# Designing a minibinder against a YtoQ family protein

The target was a bacterial YtoQ family protein, possibly a single domain of it. Its binding site was a mostly helical surface bordered by loops.

Target sequence: MSDEKRVRDDLIIYAAGEIHSDWRDQLRGHLEELGIDIHVVGPQEVHDRSDSVGEDILGEQPAPVYRDLMGARVNTLRTRVLMQRADVCVAYFGPKYKQWNTALDAGAAIASGVPLILVRSEENVHALKELDALASLTVETLEQAAQAVAYIFE

Starting minibinder, 69 residues: SRKLTREEKEELIRKFRNFEPPTDEELEQLAYLFADPNFDYADFGITEREYKIYRAFASAALMGLPDYR

Co-folded model of the target and the binder:
Amino acid sequence: MSDEKRVRDDLIIYAAGEIHSDWRDQLRGHLEELGIDIHVVGPQEVHDRSDSVGEDILGEQPAPVYRDLMGARVNTLRTRVLMQRADVCVAYFGPKYKQWNTALDAGAAIASGVPLILVRSEENVHALKELDALASLTVETLEQAAQAVAYIFE
Amino acid sequence: SRKLTREEKEELIRKFRNFEPPTDEELEQLAYLFADPNFDYADFGITEREYKIYRAFASAALMGLPDYR
């Protein structure tokens, strides 16, 4: 089997979006159907782990403000590391949940030079018009996003 | 609703520039700051490209909150 060092063994999508639904599993399913071997990573999906990670690593903090600060720093480090390794960012603006974290991650992708695909329905067209102007591609469905990613790596 | 000092604006910008997760209050403050047509981003050392990213974030965040649209 050819060892292709120019393409890493693990292609990576950073999947920015809400962490309450199975949309990342849907995206993985579409990519699998298209035969692309790519890892889908993203924010920490376990709320309790995300909230506690600072104390889990550094020990109990003297006050809630320091616990929150340490957690924020660890989660920021995680996002920076994953975003720097990502080949593409897919930002999903679904029909539910607050979307400010998704917009923050989309901004981080653009600022980091990571190509950005926005997935949004028509009710978000107005709110996302400025982010649309900065994105590499905007699609309406996760299937369309998967198709675009698969094409890139044909 | 409260006016921010120069130092408070600088701290918010520093946090945002490092992509530190904002609180809901910080998000509102950042969104109002970047959406303000009188915001002199160059005075804070923000490039035009950075400002466009920050504005895109602010627009998306404000449209996602029920109190603003």

All structures and outcomes here were computed by predicting and comparing interfaces, and none was measured. The starting binder covered a hydrophobic stretch of the target from W100 to A111, with A72 on one side and A127, E130 and L131 on the other. Each trial made replacements in the current lead, meaning the best design up to that point.

1. L27Y, K52Y and R55N were made together. Binder L27 had rested on target W100, K52 had grazed L134, and R55 had formed a salt bridge with E130. The variant was predicted to bind more loosely than the starting design and had no reliable placement on the target. The lost charge pair or crowding at W100 could have been responsible.

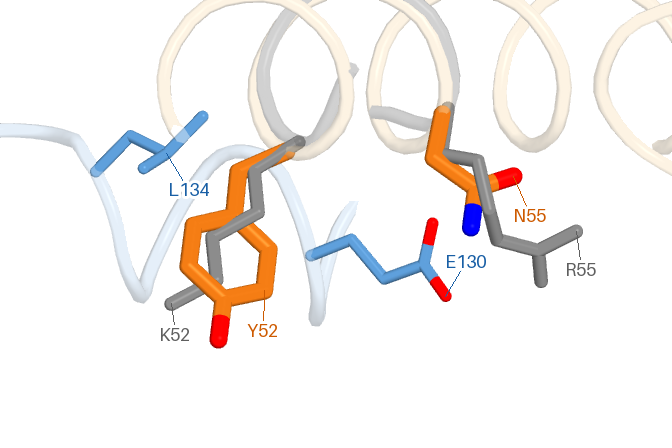
K52Y and R55N near target E130 and L134, overlaid on the earlier pose, with old side chains gray, new ones orange and target residues blue. Here and below, any dashes link polar atoms that lie close in one sampled model; some don't hold up in repeat predictions, and the text doesn't count them.

2. R49M replaced an arginine in the binder's third helix that had just reached target I110. Predicted binding got worse, and the binding position became uncertain. Methionine might seem a suitable neighbor for isoleucine, and so marginal a contact did not explain the loss.

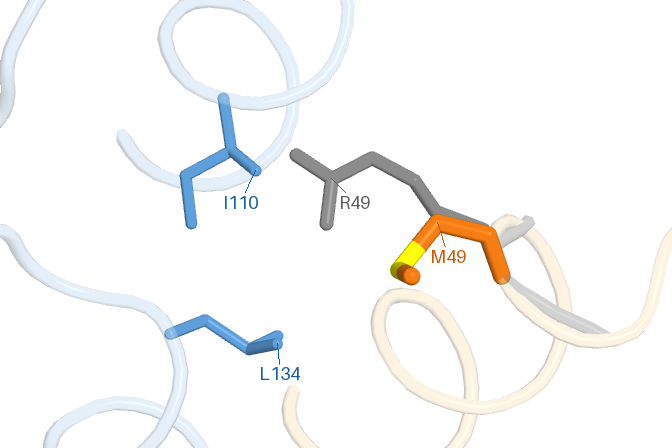
R49M near target I110 and L134, overlaid on the earlier pose.

3. N18H and F19Q changed the end of the binder's first helix and the following loop. N18 had brushed target T76, while F19 had covered L104, G107, A108 and A111. Introducing the pair lowered the expected affinity and left no dependable pose. A polar glutamine probably suited this nonpolar patch poorly, although its effect was not separated from that of N18H.

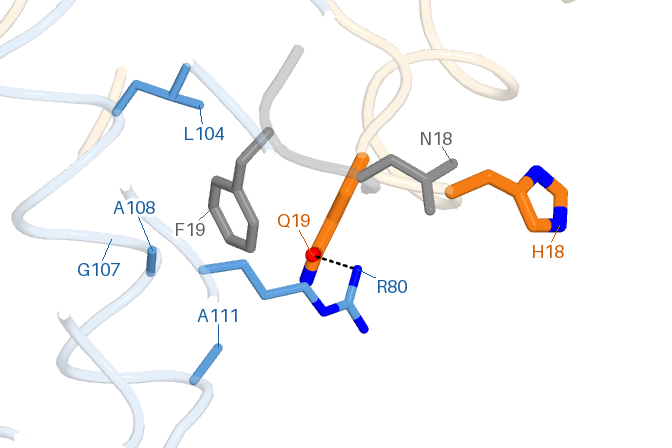
F19Q and N18H with target R80, L104, G107, A108 and A111.

4. P21A, P22F and G64N altered the binder's loops. P21 had sat against target A72, and the other two had no consistent partner. The variant was predicted to bind far more tightly and became the current lead. A21 touched target A72 and R73, F22 lay on L104, and N64 hydrogen bonded to the backbone of Y97. Elsewhere, binder E28 met target W100, and binder A60 met F93 and A103. Removing the prolines may have let the loop bring an aromatic ring onto the hydrophobic surface while N64 secured another edge, but no replacement could be credited alone.

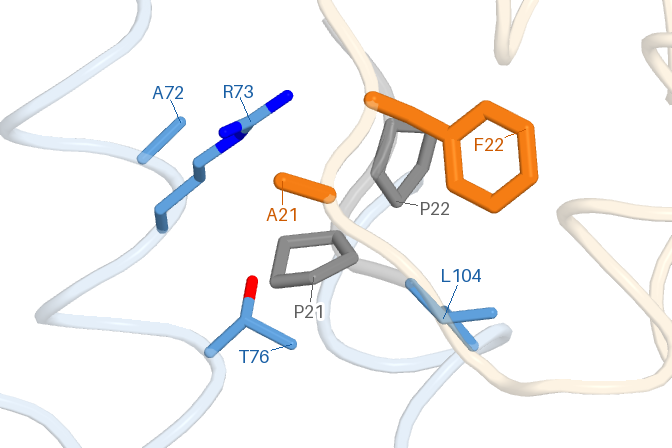
P21A and P22F with target A72, R73, T76 and L104, the old binder overlaid on the new pose.

5. K52E was paired with M63A. Binder K52 had lightly touched target L134, and M63, in a loop, had nestled among F93, Q99, N124, A127 and L128. Modelled binding got much worse, with no trustworthy placement. Alanine could not fill the space of a methionine, but the charge reversal was also a possible cause.

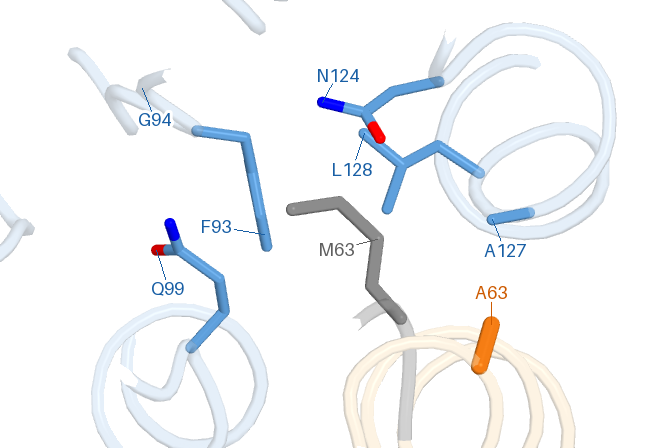
M63A with target F93, G94, Q99, N124, A127 and L128.

6. K52E alone reversed the charge of the binder's third-helix lysine at the edge of target L134. It sharply lowered predicted affinity, and the pose was unresolved. The previous loss therefore could not be pinned on M63A. Repulsion from target E130 was conceivable, though the faint L134 contact offered no explanation.

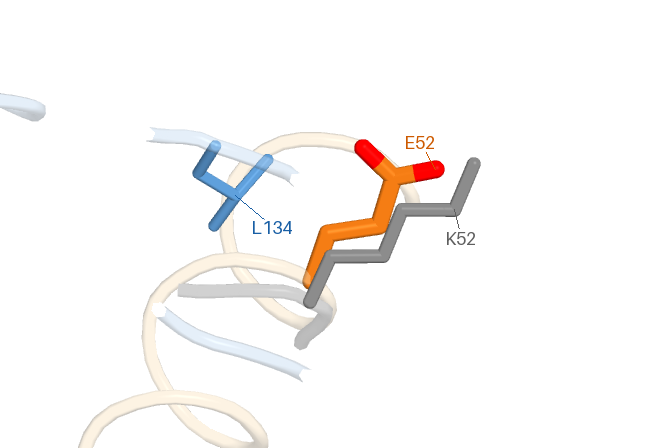
K52E beside target L134.

7. A60L, L62Q and R69K were combined. In the binder's third helix, A60 had fitted against target F93 and A103, and L62 against W100, while the terminal R69 had no regular partner. Binding was predicted to be far looser than with the current lead, and no clear pose emerged. Leucine may have overfilled a small space, or glutamine may have given the tryptophan poorer cover.

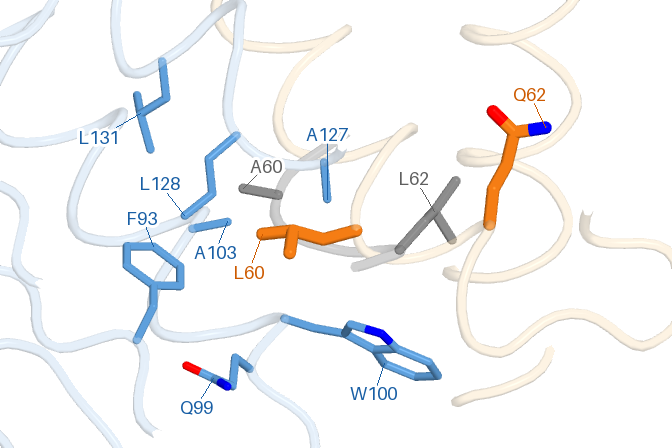
A60L and L62Q with target residues including F93, W100 and A103.

8. F19G and R69Q replaced the binder ring lying over target G107, A108 and A111, along with the unengaged last residue. Computed binding got much worse. G19 only skimmed target T76 and R80, and Q69 made no lasting contact. Uncovering the hydrophobic patch was the likeliest cause, in line with trial 3, although neither trial changed F19 alone.

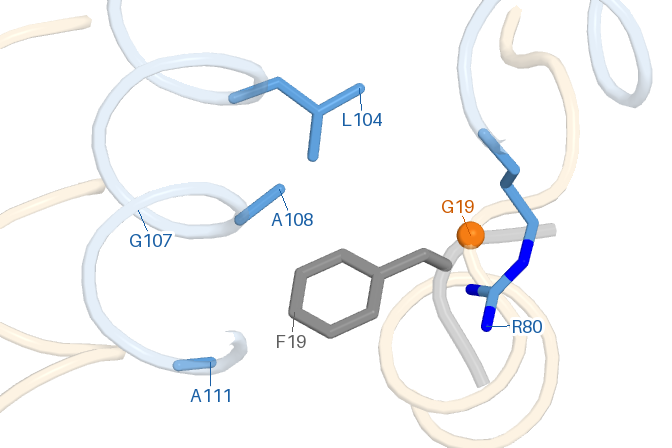
F19G with target R80, L104, G107, A108 and A111.

9. A56W, A60I and R69H came next. Binder A56 had lain against target E130 and L131, A60 had met F93 and A103, and R69 had no stable contact. Introducing the three greatly reduced the expected affinity, and the binder could not be placed reliably. Bulky side chains in place of the alanines may have held the third helix away from the target.

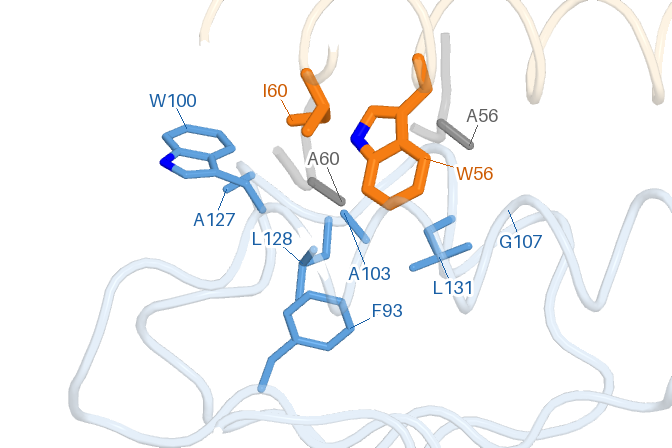
A56W and A60I with target residues including F93, A103 and L131.

10. E28K and R55M changed two charged binder residues. E28, in the second helix, had leaned on target W100, and R55 had lain along E130 in a salt bridge. The variant was predicted to be a far looser binder and had no settled pose. Methionine could not keep the salt bridge, a plausible cost shared with trial 1, though E28K may also have contributed.

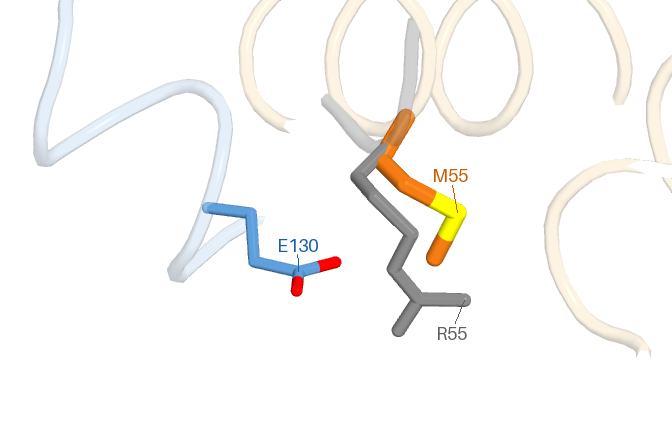
R55M beside target E130, overlaid on the earlier pose.

11. F22L and R69Y replaced the binder's loop phenylalanine on target L104 and its terminal arginine, which had no persistent partner. Predicted binding got much worse, leaving the new contacts uncertain. Leucine may have been unable to match the ring's broad face, but an effect of Y69 could not be excluded.

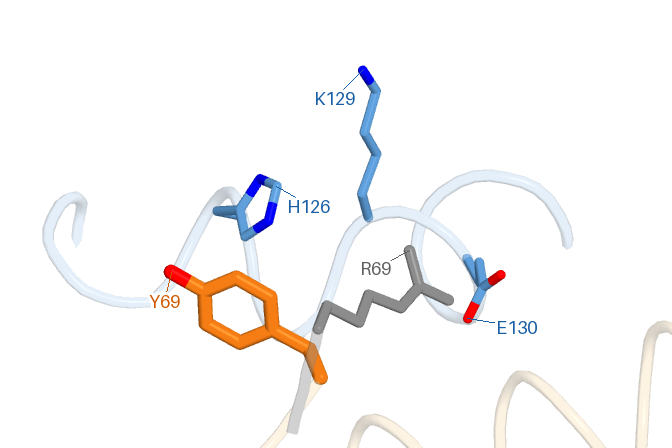
R69Y with target H126, K129 and E130.

12. D43E lengthened an acidic binder loop residue that had made no consistent contact with the target. Introducing it lowered modelled affinity by a large margin. E43 likewise found no partner, while binder F19 lost its contact with target A111. An indirect shift was possible, but the contacts did not account for so large an effect.

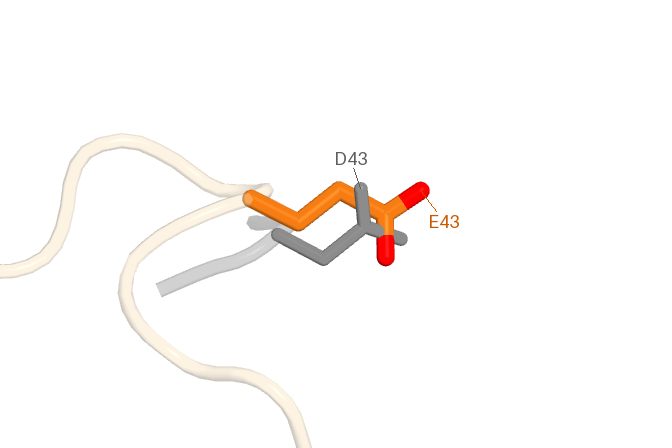
D43E, with no target residue close enough to draw.

13. F57D replaced a ring in the binder's third helix that had pressed against target A103 and L104. Binding was predicted to be far looser than with the current lead, and no reliable pose was found. Aspartate probably both removed hydrophobic contact and brought a charge to a surface that could not compensate for its burial.

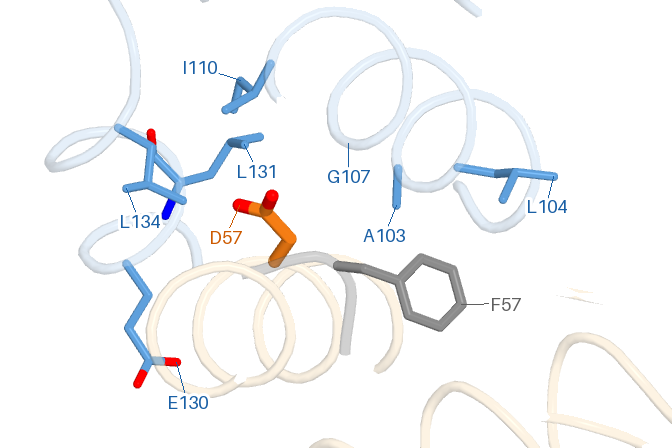
F57D with target A103, L104 and neighboring residues, overlaid on the earlier pose.

14. F22D, L27E and L62S were made together. Binder F22 had covered target L104, and both leucines had touched W100. Expected binding got much worse, and the binder's position was unclear. Putting charged or polar groups against these nonpolar side chains was the likely cause, with each replacement's share unknown.

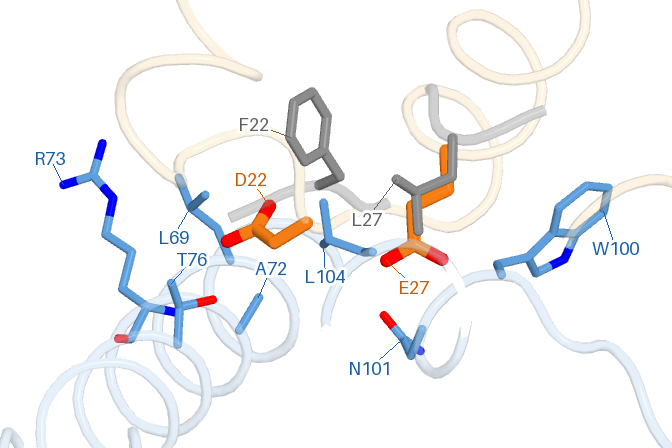
L27E and F22D with target residues including W100 and L104, overlaid on the earlier pose.

15. Y41P and L65D changed two binder loop positions. Y41 had no regular target partner, and L65 had rested on target W100. Introducing the pair raised predicted affinity, and this variant became the current lead. Neither new residue held a target contact, and a hydrogen bond from the backbone of binder N18 to target R80 disappeared. The contacts did not explain the gain, which may have reflected a change in loop shape.

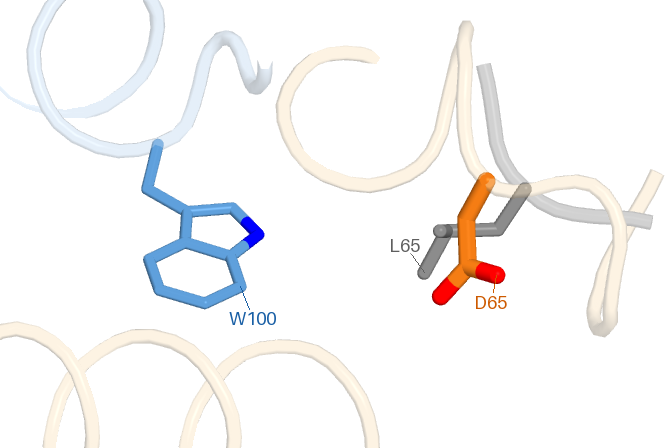
L65D near target W100.

16. M63A was combined with D67E. Binder M63 had sat among target F93, N124, A127 and L128, while D67 had no lasting contact. The variant was predicted to bind more loosely than the current lead. A63 only brushed N124, A127 and L128 and no longer reached F93, and E67 remained unengaged. The shorter side chain probably left this pocket underfilled, though D67E was not tested separately.

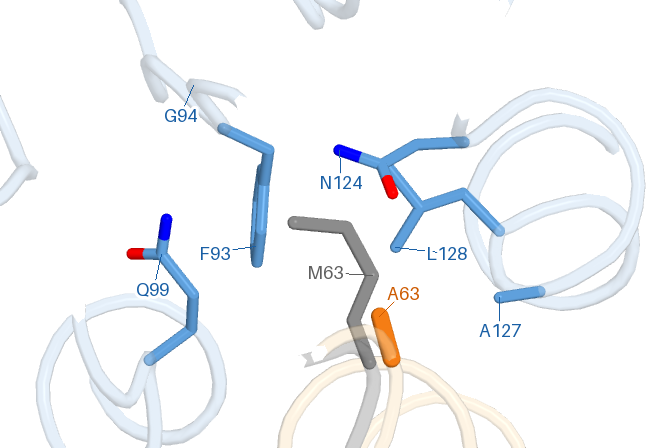
M63A with target F93, G94, Q99, N124, A127 and L128.

17. A56V enlarged the binder's third-helix alanine facing target E130 and L131. Computed binding got much worse. V56 kept both neighbors, but binder F19 lost target L104 and G107, and binder I53 lost I110. The branched side chain may have acted as a wedge that disturbed packing farther along the interface, consistent with the A56W variant.

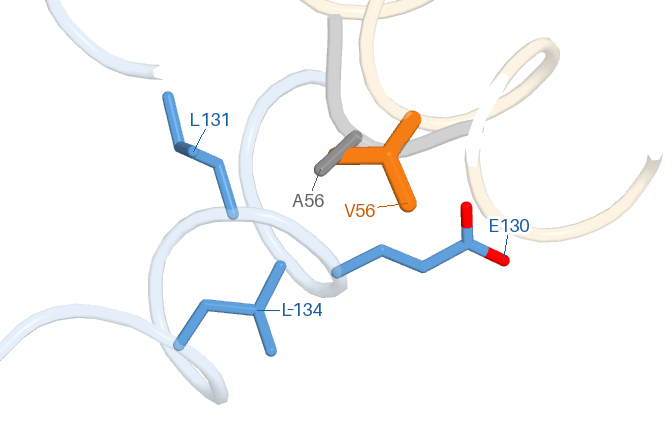
A56V with target E130, L131 and L134.

18. N18K replaced a residue at the end of the binder's first helix that by then had no stable target contact. Introducing it raised predicted affinity, and the variant became the current lead. The backbone of K18 hydrogen bonded to target R80, restoring the link lost in trial 15. Lysine may have helped by favoring a suitable backbone shape, since its side chain did not make that bond.

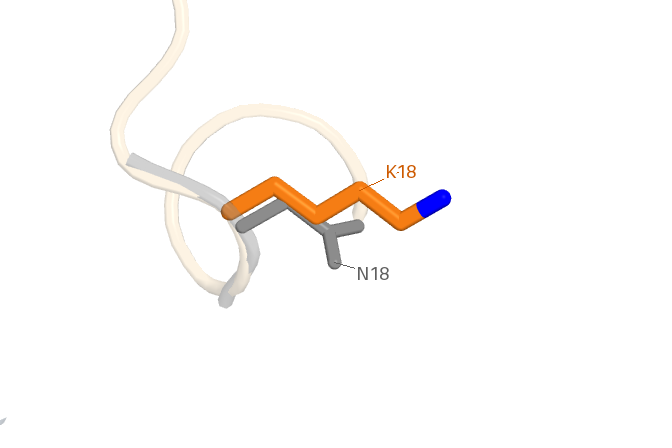
N18K, with no target residue close enough to draw.

The best design was the one from trial 18, which carried N18K, P21A, P22F, Y41P, G64N and L65D. It was predicted to bind far better than the starting design, and its interface was modelled with confidence.

Final sequence: SRKLTREEKEELIRKFRKFEAFTDEELEQLAYLFADPNFDPADFGITEREYKIYRAFASAALMNDPDYR

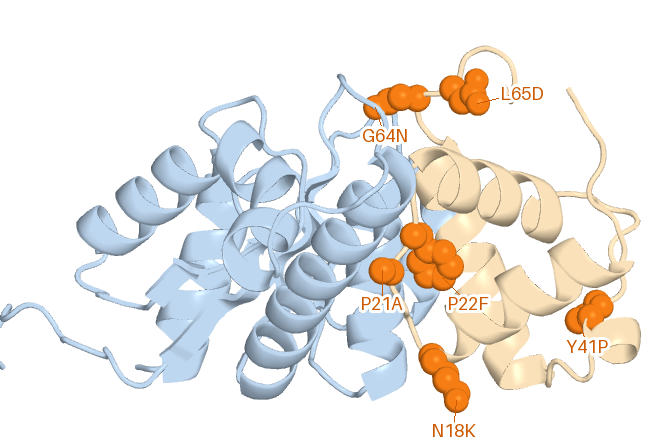
The final complex, with the target pale blue, the binder pale orange and side chains that differ from the start shown as orange spheres.

Overall, the predictions favored broad hydrophobic cover of the target helix from W100 to A111. In the final model, binder F16, F19, F22, L27 and F57 gathered around target L104, and binder I53 covered G107, I110 and A111. Binder D24, L27, E28 and A61 surrounded target W100. The favored side chains were aromatic at binder positions 19, 22 and 57, small at 56 and 60, and long and nonpolar at 63, with alanine at 21 accompanying F22.

Polar links bordered this core in the favored design: binder R55 and S59 to target E130, binder N64 to the backbone of target G94 and Y97, and the backbone of binder K18 to target R80. The predictions disfavored variants that put polar groups on the hydrophobic core, enlarged binder A56 or A60, or removed the salt bridge, although much of that evidence came from combined replacements. They also favored keeping binder D43, R49 and K52, so having little direct contact did not make a position safe to change.